The nanobody in this series covered two helical stretches and an adjoining loop on a macrophage migration inhibitory factor-like protein from an acorn worm (Enteropneusta). On this surface, hydrophobic side chains lay among charged and polar ones.

Target sequence: MPVLTIFTNVSRDKIPSDSITTLTKLLVDLLQKDQKYISIHIRPDEMMGFNGTTDSCAHVTLVCIGKIGLEENKVYSKAIMEWLNTRLGIDATRMYISFISPERENIGYNYTTFAK

Starting nanobody sequence: EVQLVESGGGVVQPGGSLRLSCAASGFSISDYNMYWYRQAAGIERELIASIIFEDYTFYVDSVKGRFTISRDNSENTMYLQMNSLRAEDTGLYYCAARELGSTLPLTEENYYWGQGTLVTVSS

The binder's CDR2 lay against target Leu26 and Leu30 on one helix and Val75, Tyr76 and Ala79 on the other, while CDR1 and CDR3 met the stretch from target Lys25 to Gln35. Residues are numbered sequentially along each chain, without an antibody scheme.

Every interface was generated by a model, and every effect on binding was predicted from those structures rather than measured. Each candidate was built on the best design so far, called the reference, and compared with it.

## Candidate 1: L106Q

In the binder's CDR3, Leu106 rested against target Gln32, Lys33 and Asp34, with a backbone hydrogen bond to Asp34. With L106Q, the candidate underperformed the starting design in silico. The model could not place it reliably, so any cost of putting a polar amide on this loop remained conjecture.

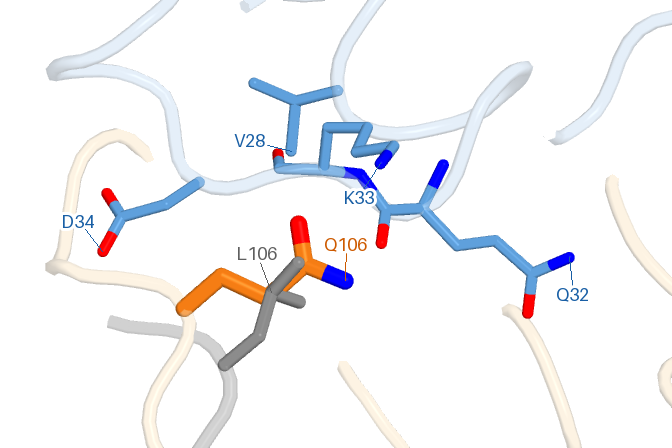
L106Q beside target Val28, Gln32, Lys33 and Asp34, with the old side chain in gray, the new one in orange and target residues in blue. Here and below, any dashes link polar atoms that lie close in one sampled model; the text counts only contacts that most of the models share.

## Candidate 2: G101F and T103S

Both substitutions fell in CDR3, where the Gly101 backbone hydrogen-bonded to target Asp29 and Thr103 lay against target Lys25 and Gln35. By the model, this candidate was far less likely to bind, and no dependable complex emerged. A phenyl ring may have disturbed a backbone shape suited to glycine, although the loss of threonine's methyl group could also have mattered.

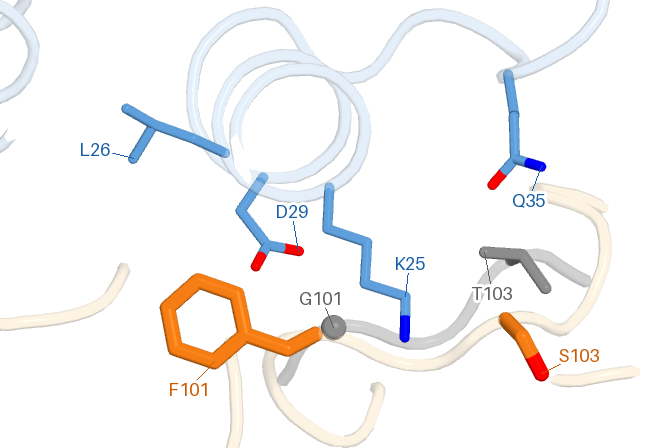
G101F and T103S with target Lys25, Leu26, Asp29 and Gln35.

## Candidate 3: N33Y and L100Y

Tyrosines replaced Asn33 of CDR1, which hydrogen-bonded to target Asp29, and Leu100 of CDR3, which only grazed that residue. The pair underperformed by a wide margin in silico, and its binding geometry was uncertain. Two large rings may have crowded the aspartate.

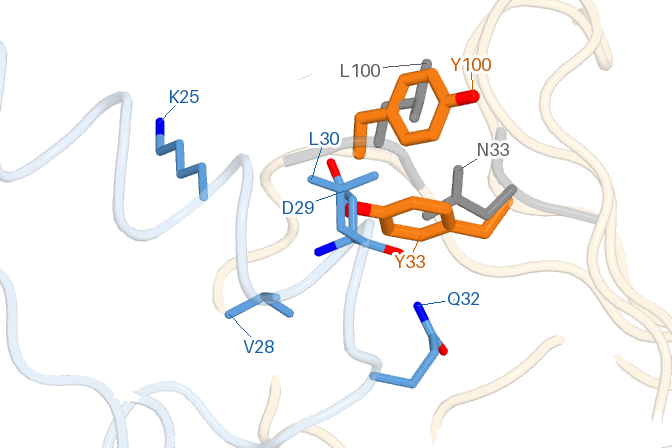
N33Y and L100Y laid onto the reference pose, near target Asp29, Leu30 and Gln32.

## Candidate 4: L104Y and L106Q

Leu104 of CDR3 had no lasting contact with the target, whereas Leu106 lay along the target loop from Gln32 to Asp34. Changing both made binding much less likely, by the model, and left the nanobody without a convincing placement. Since L106Q alone had cost less, the tyrosine probably added a penalty, perhaps through the shape of CDR3.

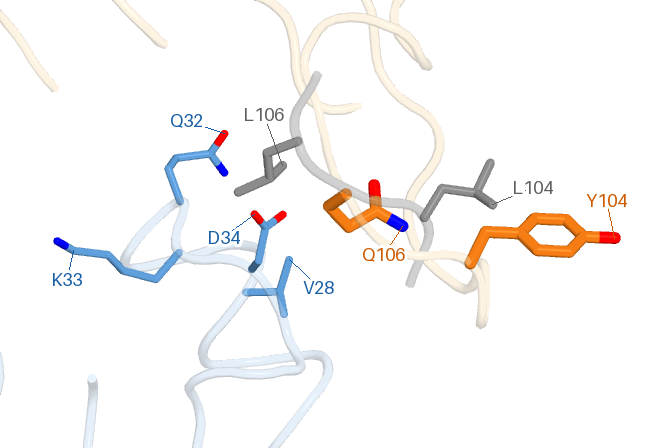
L104Y and L106Q overlaid on the reference pose, with target Val28, Gln32, Lys33 and Asp34.

## Candidate 5: E99P

Glu99 in CDR3 made no persistent contact with the target. Its replacement by proline outperformed the starting design in silico, and this candidate became the reference. Pro99 had no regular partner either, so contacts did not explain the gain. Proline may have restrained the loop in a useful shape, or removing a negative charge may have eased the approach to target Asp29.

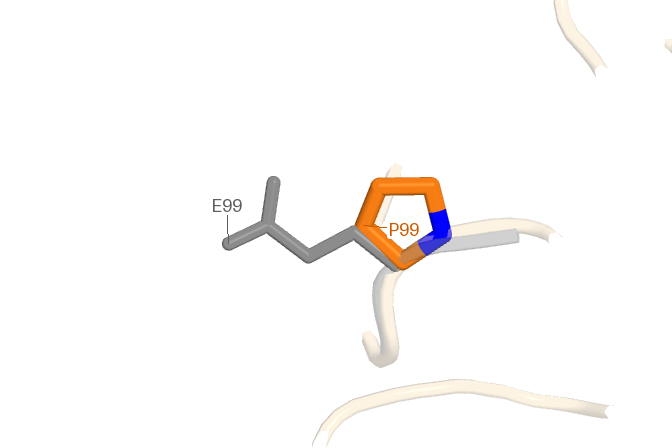
E99P, with no target residue close enough to be drawn.

## Candidate 6: L100I and L106Q

These CDR3 substitutions altered Leu100, which brushed target Asp29, and Leu106, which still covered target Gln32, Lys33 and Asp34. The model rated the candidate more likely to bind, and both were carried forward.

Ile100 remained at the fringe of Asp29. Gln106 kept the backbone bond and the packing on Gln32 and Asp34, but no longer met Lys33. None of this accounted for the improvement. Because L106Q had been unfavorable in the starting design, either its effect depended on Pro99 or Ile100, or the isoleucine outweighed it.

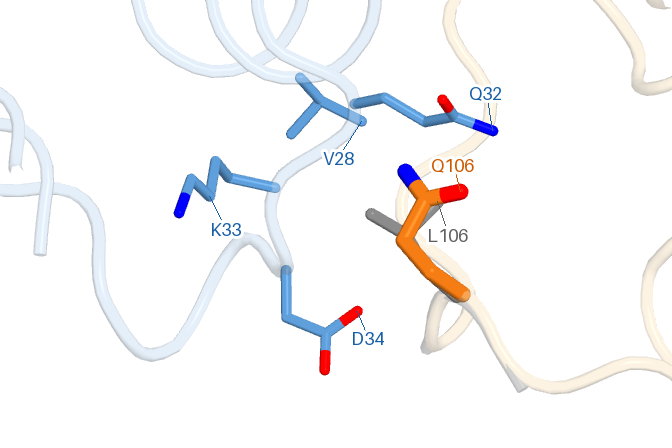
L106Q against target Val28, Gln32, Lys33 and Asp34.

## Candidate 7: F58Y and Q106L

F58Y added a hydroxyl to a CDR2 ring seated among target Leu30, Glu72, Val75 and Tyr76, while Q106L restored leucine where glutamine touched target Gln32 and Asp34. In silico, the result greatly underperformed the reference.

Tyr58 exchanged its packing on Leu30 for a hydrogen bond to that residue's backbone. Binder Leu106 regained target Lys33, and binder Tyr35 gained a hydrogen bond to target Gln32. Added bonds thus did not ensure a better design. One possible reason was that stripping water from the new hydroxyl cost more than its bond returned.

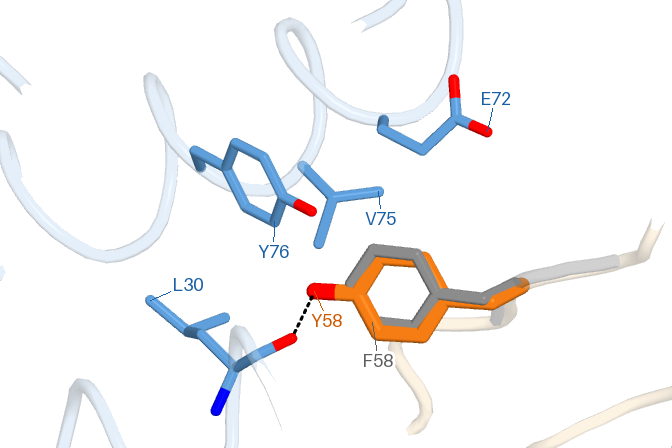
F58Y among target Leu30, Glu72, Val75 and Tyr76.

## Candidate 8: Y56F and G101F

Tyr56 of CDR2 lay across target Val75, Lys78 and Ala79, and Gly101 of CDR3 made its backbone bond to target Asp29. With phenylalanine at both positions, the nanobody was far less likely to bind, by the model, and had no reliable orientation. The parallel with candidate 2 cast suspicion on G101F, though it was never tested alone.

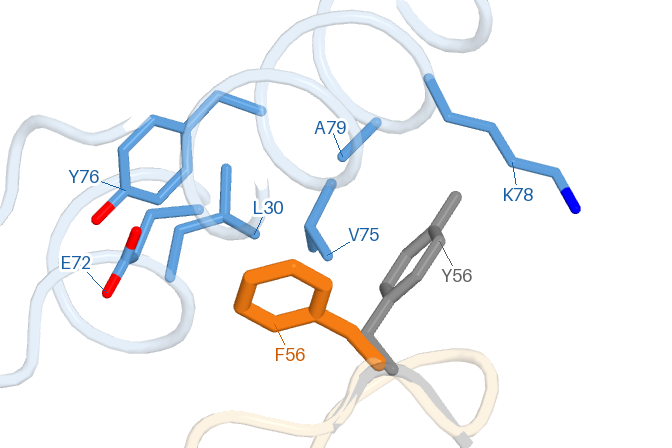
Y56F laid onto the reference pose, near target Leu30, Val75, Lys78 and Ala79.

## Candidate 9: Y111D

Tyr111, late in CDR3, hydrogen-bonded to target Gln32. The single substitution Y111D underperformed heavily in silico and yielded no trustworthy complex. Aspartate was probably too short to make the same bond, and it also put a negative charge where an aromatic ring might have supported the loop.

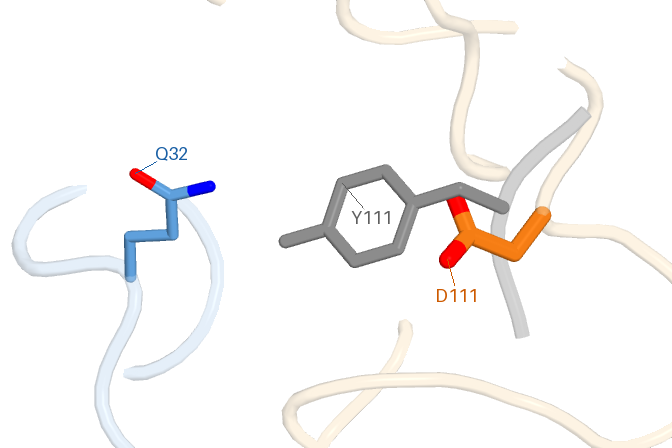
Y111D superposed on the reference pose, with target Gln32.

## Candidate 10: F58M and P105K

Methionine replaced the CDR2 ring that touched target Leu30, Glu72, Val75 and Tyr76, and lysine replaced a CDR3 proline that skimmed target Asp34. Binding became much less likely, by the model, and the new contacts could not be assigned. Both substitutions added flexibility, which may have made the interface harder to order.

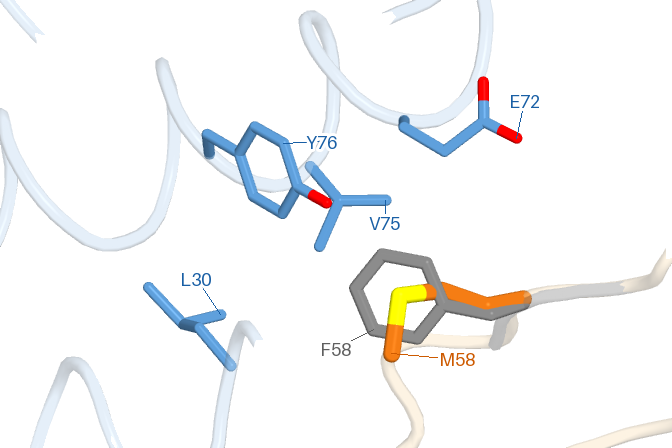
F58M laid onto the reference pose, with target Leu30, Glu72, Val75 and Tyr76.

## Candidate 11: F53R and Y56F

In the reference, still candidate 6, Phe53 of CDR2 touched target Leu26, Asp29 and Leu30, and nearby Tyr56 touched target Val75, Lys78 and Ala79. Together, F53R and Y56F outperformed it in silico and were retained.

Arg53 stayed against Leu26 and formed a salt bridge with Asp29, while Phe56 added Leu30 to the tyrosine's contacts. Binder Asn33 and Ile52 also gained packing against Asp29. Arginine plausibly suited this boundary by offering methylene groups to the leucine and a positive charge to the aspartate, although its share of the gain was not isolated.

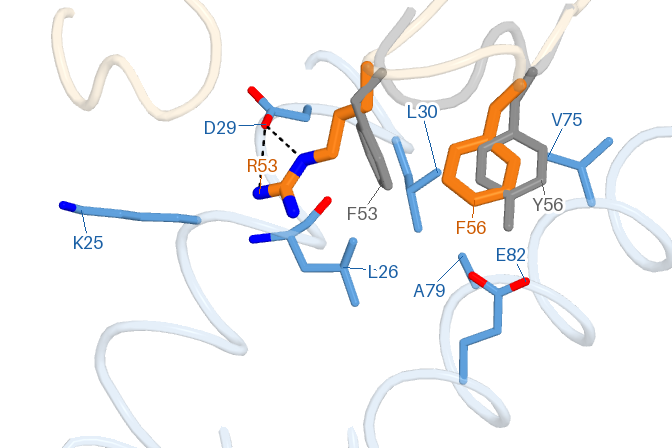
F53R and Y56F with target residues including Leu26, Asp29, Leu30, Val75 and Ala79.

## Candidate 12: F56Y and F58L

Within CDR2, Phe56 covered target Leu30, Val75, Lys78 and Ala79, and Phe58 covered target Leu30, Glu72, Val75 and Tyr76. Restoring tyrosine at the first and putting leucine at the second gave a design more likely to bind, by the model. It became the reference.

Tyr56 kept the ring's contacts and also reached target Glu82, packing against it and forming a hydrogen bond. Leu58 gave up Leu30 but held the rest. The smaller hydrophobic residue may have let the tyrosine settle within reach of the glutamate, a partner it had lacked beside Phe58 and Phe53.

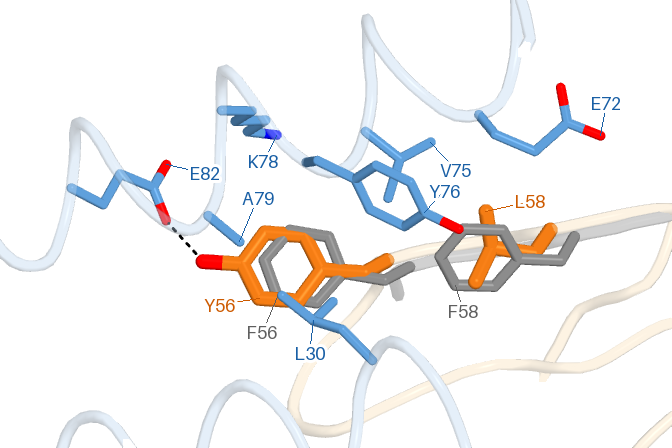
F56Y and F58L with target residues including Leu30, Glu72, Val75, Tyr76 and Glu82.

## Candidate 13: Y35Q and T103W

Tyr35 of CDR1 leaned on target Gln32, and Thr103 of CDR3 on target Lys25 and Gln35. The candidate carrying Y35Q and T103W underperformed severely in silico.

The binder's new Gln35 and its Ser50 hydrogen-bonded to target Gln32, while the bond from framework Tyr37 to that residue disappeared. Trp103 lay against target Gln32 and Lys33 instead of threonine's partners. Binder Asn33 lost its packing on target Asp29, as did binder Tyr56 on target Leu30, suggesting that the disturbance had spread across the interface.

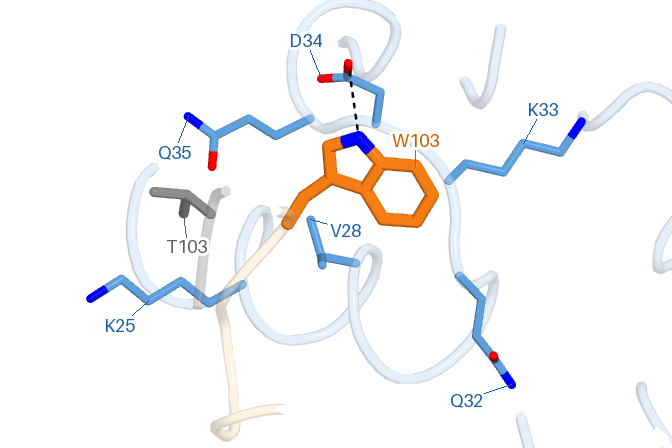
T103W near target Lys25, Val28 and the stretch from Gln32 to Gln35.

## Candidate 14: Y35R and S102N

Arginine replaced the CDR1 tyrosine resting on target Gln32, and asparagine replaced a CDR3 serine in glancing contact with target Val28 and Asp29. The model judged this nanobody far less likely to bind.

Asn102 stayed peripheral. Binder Arg35 and Ser50 hydrogen-bonded to Gln32, but binder Tyr37 again lost its bond. Packing was also lost between binder Asn33 and target Asp29, and between binder Gln106 and target Asp34. As in candidate 13, new polar bonds seemed a poor exchange for the aromatic ring.

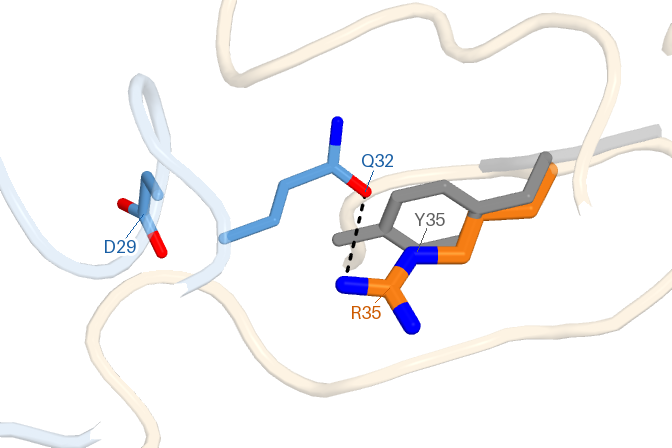
Y35R beside target Asp29 and Gln32.

## Candidate 15: Y56R and I100R

Tyr56 of CDR2 spanned target Leu30, Val75, Lys78 and Ala79 and bonded to Glu82, whereas Ile100 of CDR3 scarcely reached target Asp29. Arginines at both positions underperformed by a large margin in silico, with no well-defined complex. Nearby acidic residues apparently did not compensate, perhaps because position 56 also faced hydrophobic side chains and a lysine.

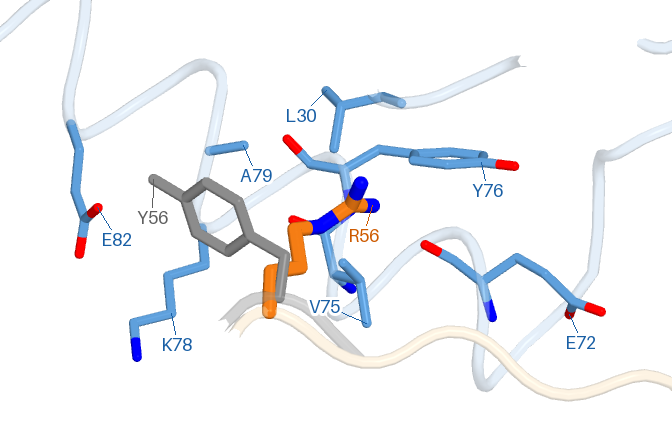
Y56R overlaid on the reference pose, near target Leu30, Val75, Lys78, Ala79 and Glu82.

## Candidate 16: Y56R and L58R

Here arginines replaced both Tyr56, with its contacts from target Leu30 to Glu82, and its CDR2 neighbor Leu58, which touched target Glu72, Val75 and Tyr76. By the model, binding was much less likely, and the placement was unresolved. Burying two charged groups around Val75 would probably have been costly.

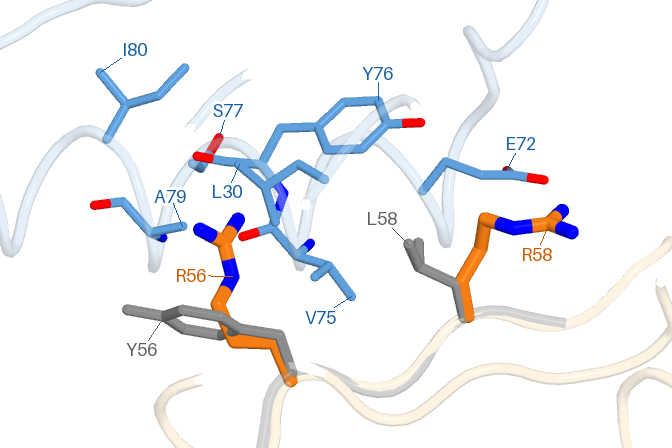
Y56R and L58R laid onto the reference pose, near target Leu30, Glu72, Val75, Tyr76 and Ala79.

## Candidate 17: Y56H and T57V

In CDR2, Y56H shortened the aromatic side chain that bonded to target Glu82, and T57V altered a residue that lightly touched target Val75. This candidate underperformed the reference in silico and was not kept.

His56 preserved the packing on target Leu30, Val75, Lys78 and Ala79 but lost Glu82 entirely. Val57 remained marginal, and binder Arg53 gained packing on target Asp29. Histidine's shorter reach was a likely explanation, though an effect of the valine could not be excluded.

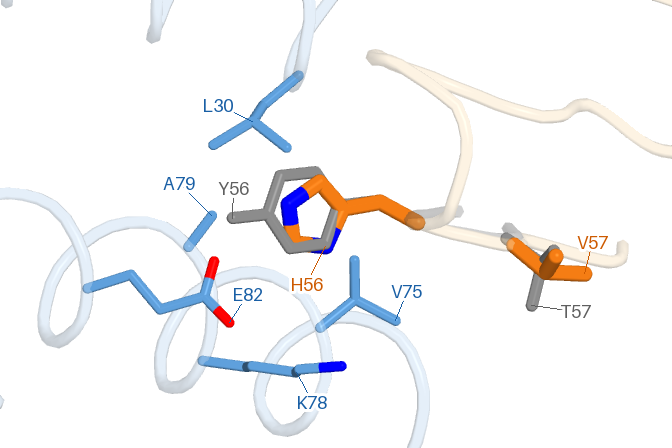
Y56H and T57V with target Leu30, Val75, Lys78, Ala79 and Glu82.

## The resulting design and the target's preferences

Candidate 12 was the best of the series and far outperformed the starting nanobody in silico. It differed from the start by F53R, F58L, E99P, L100I and L106Q.

Final nanobody sequence: EVQLVESGGGVVQPGGSLRLSCAASGFSISDYNMYWYRQAAGIERELIASIIREDYTLYVDSVKGRFTISRDNSENTMYLQMNSLRAEDTGLYYCAARPIGSTLPQTEENYYWGQGTLVTVSS

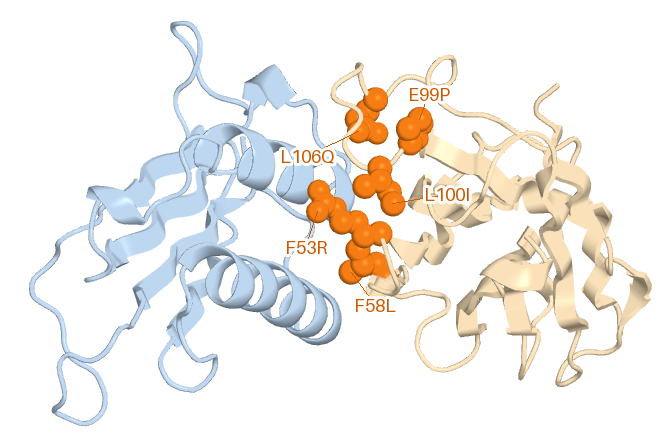
The whole final complex, with the target in pale blue, the binder in pale orange and the side chains that differ from the start as orange spheres.

The predictions favored a CDR2 that covered the hydrophobic faces of the helices and offered polar groups to the acids beside them. Binder Arg53 joined target Leu26 and Asp29, Tyr56 spanned target Leu30 and Val75 to bond with Glu82, and Ile52 and Leu58 supplied nonpolar packing. Framework Lys64 added a salt bridge to target Glu72.

Around target Gln32, the preferred design kept tyrosines at binder positions 35, 37 and 111. Compact Asn33 and Gly101 bonded to target Asp29, and Thr103 fitted against target Lys25 and Gln35. Proline was favored at binder position 99 despite lying off the interface. At position 106, either leucine or glutamine could support the backbone bond to target Asp34.

The predictions disfavored aspartate at binder position 111 and, in paired substitutions, arginine or histidine at 56, tyrosine, methionine or arginine at 58, bulky rings at 33, 101, 103 or 104, and loss of the ring at 35. New polar bonds accompanied better predicted binding when the surrounding packing largely survived, but they were not sufficient on their own.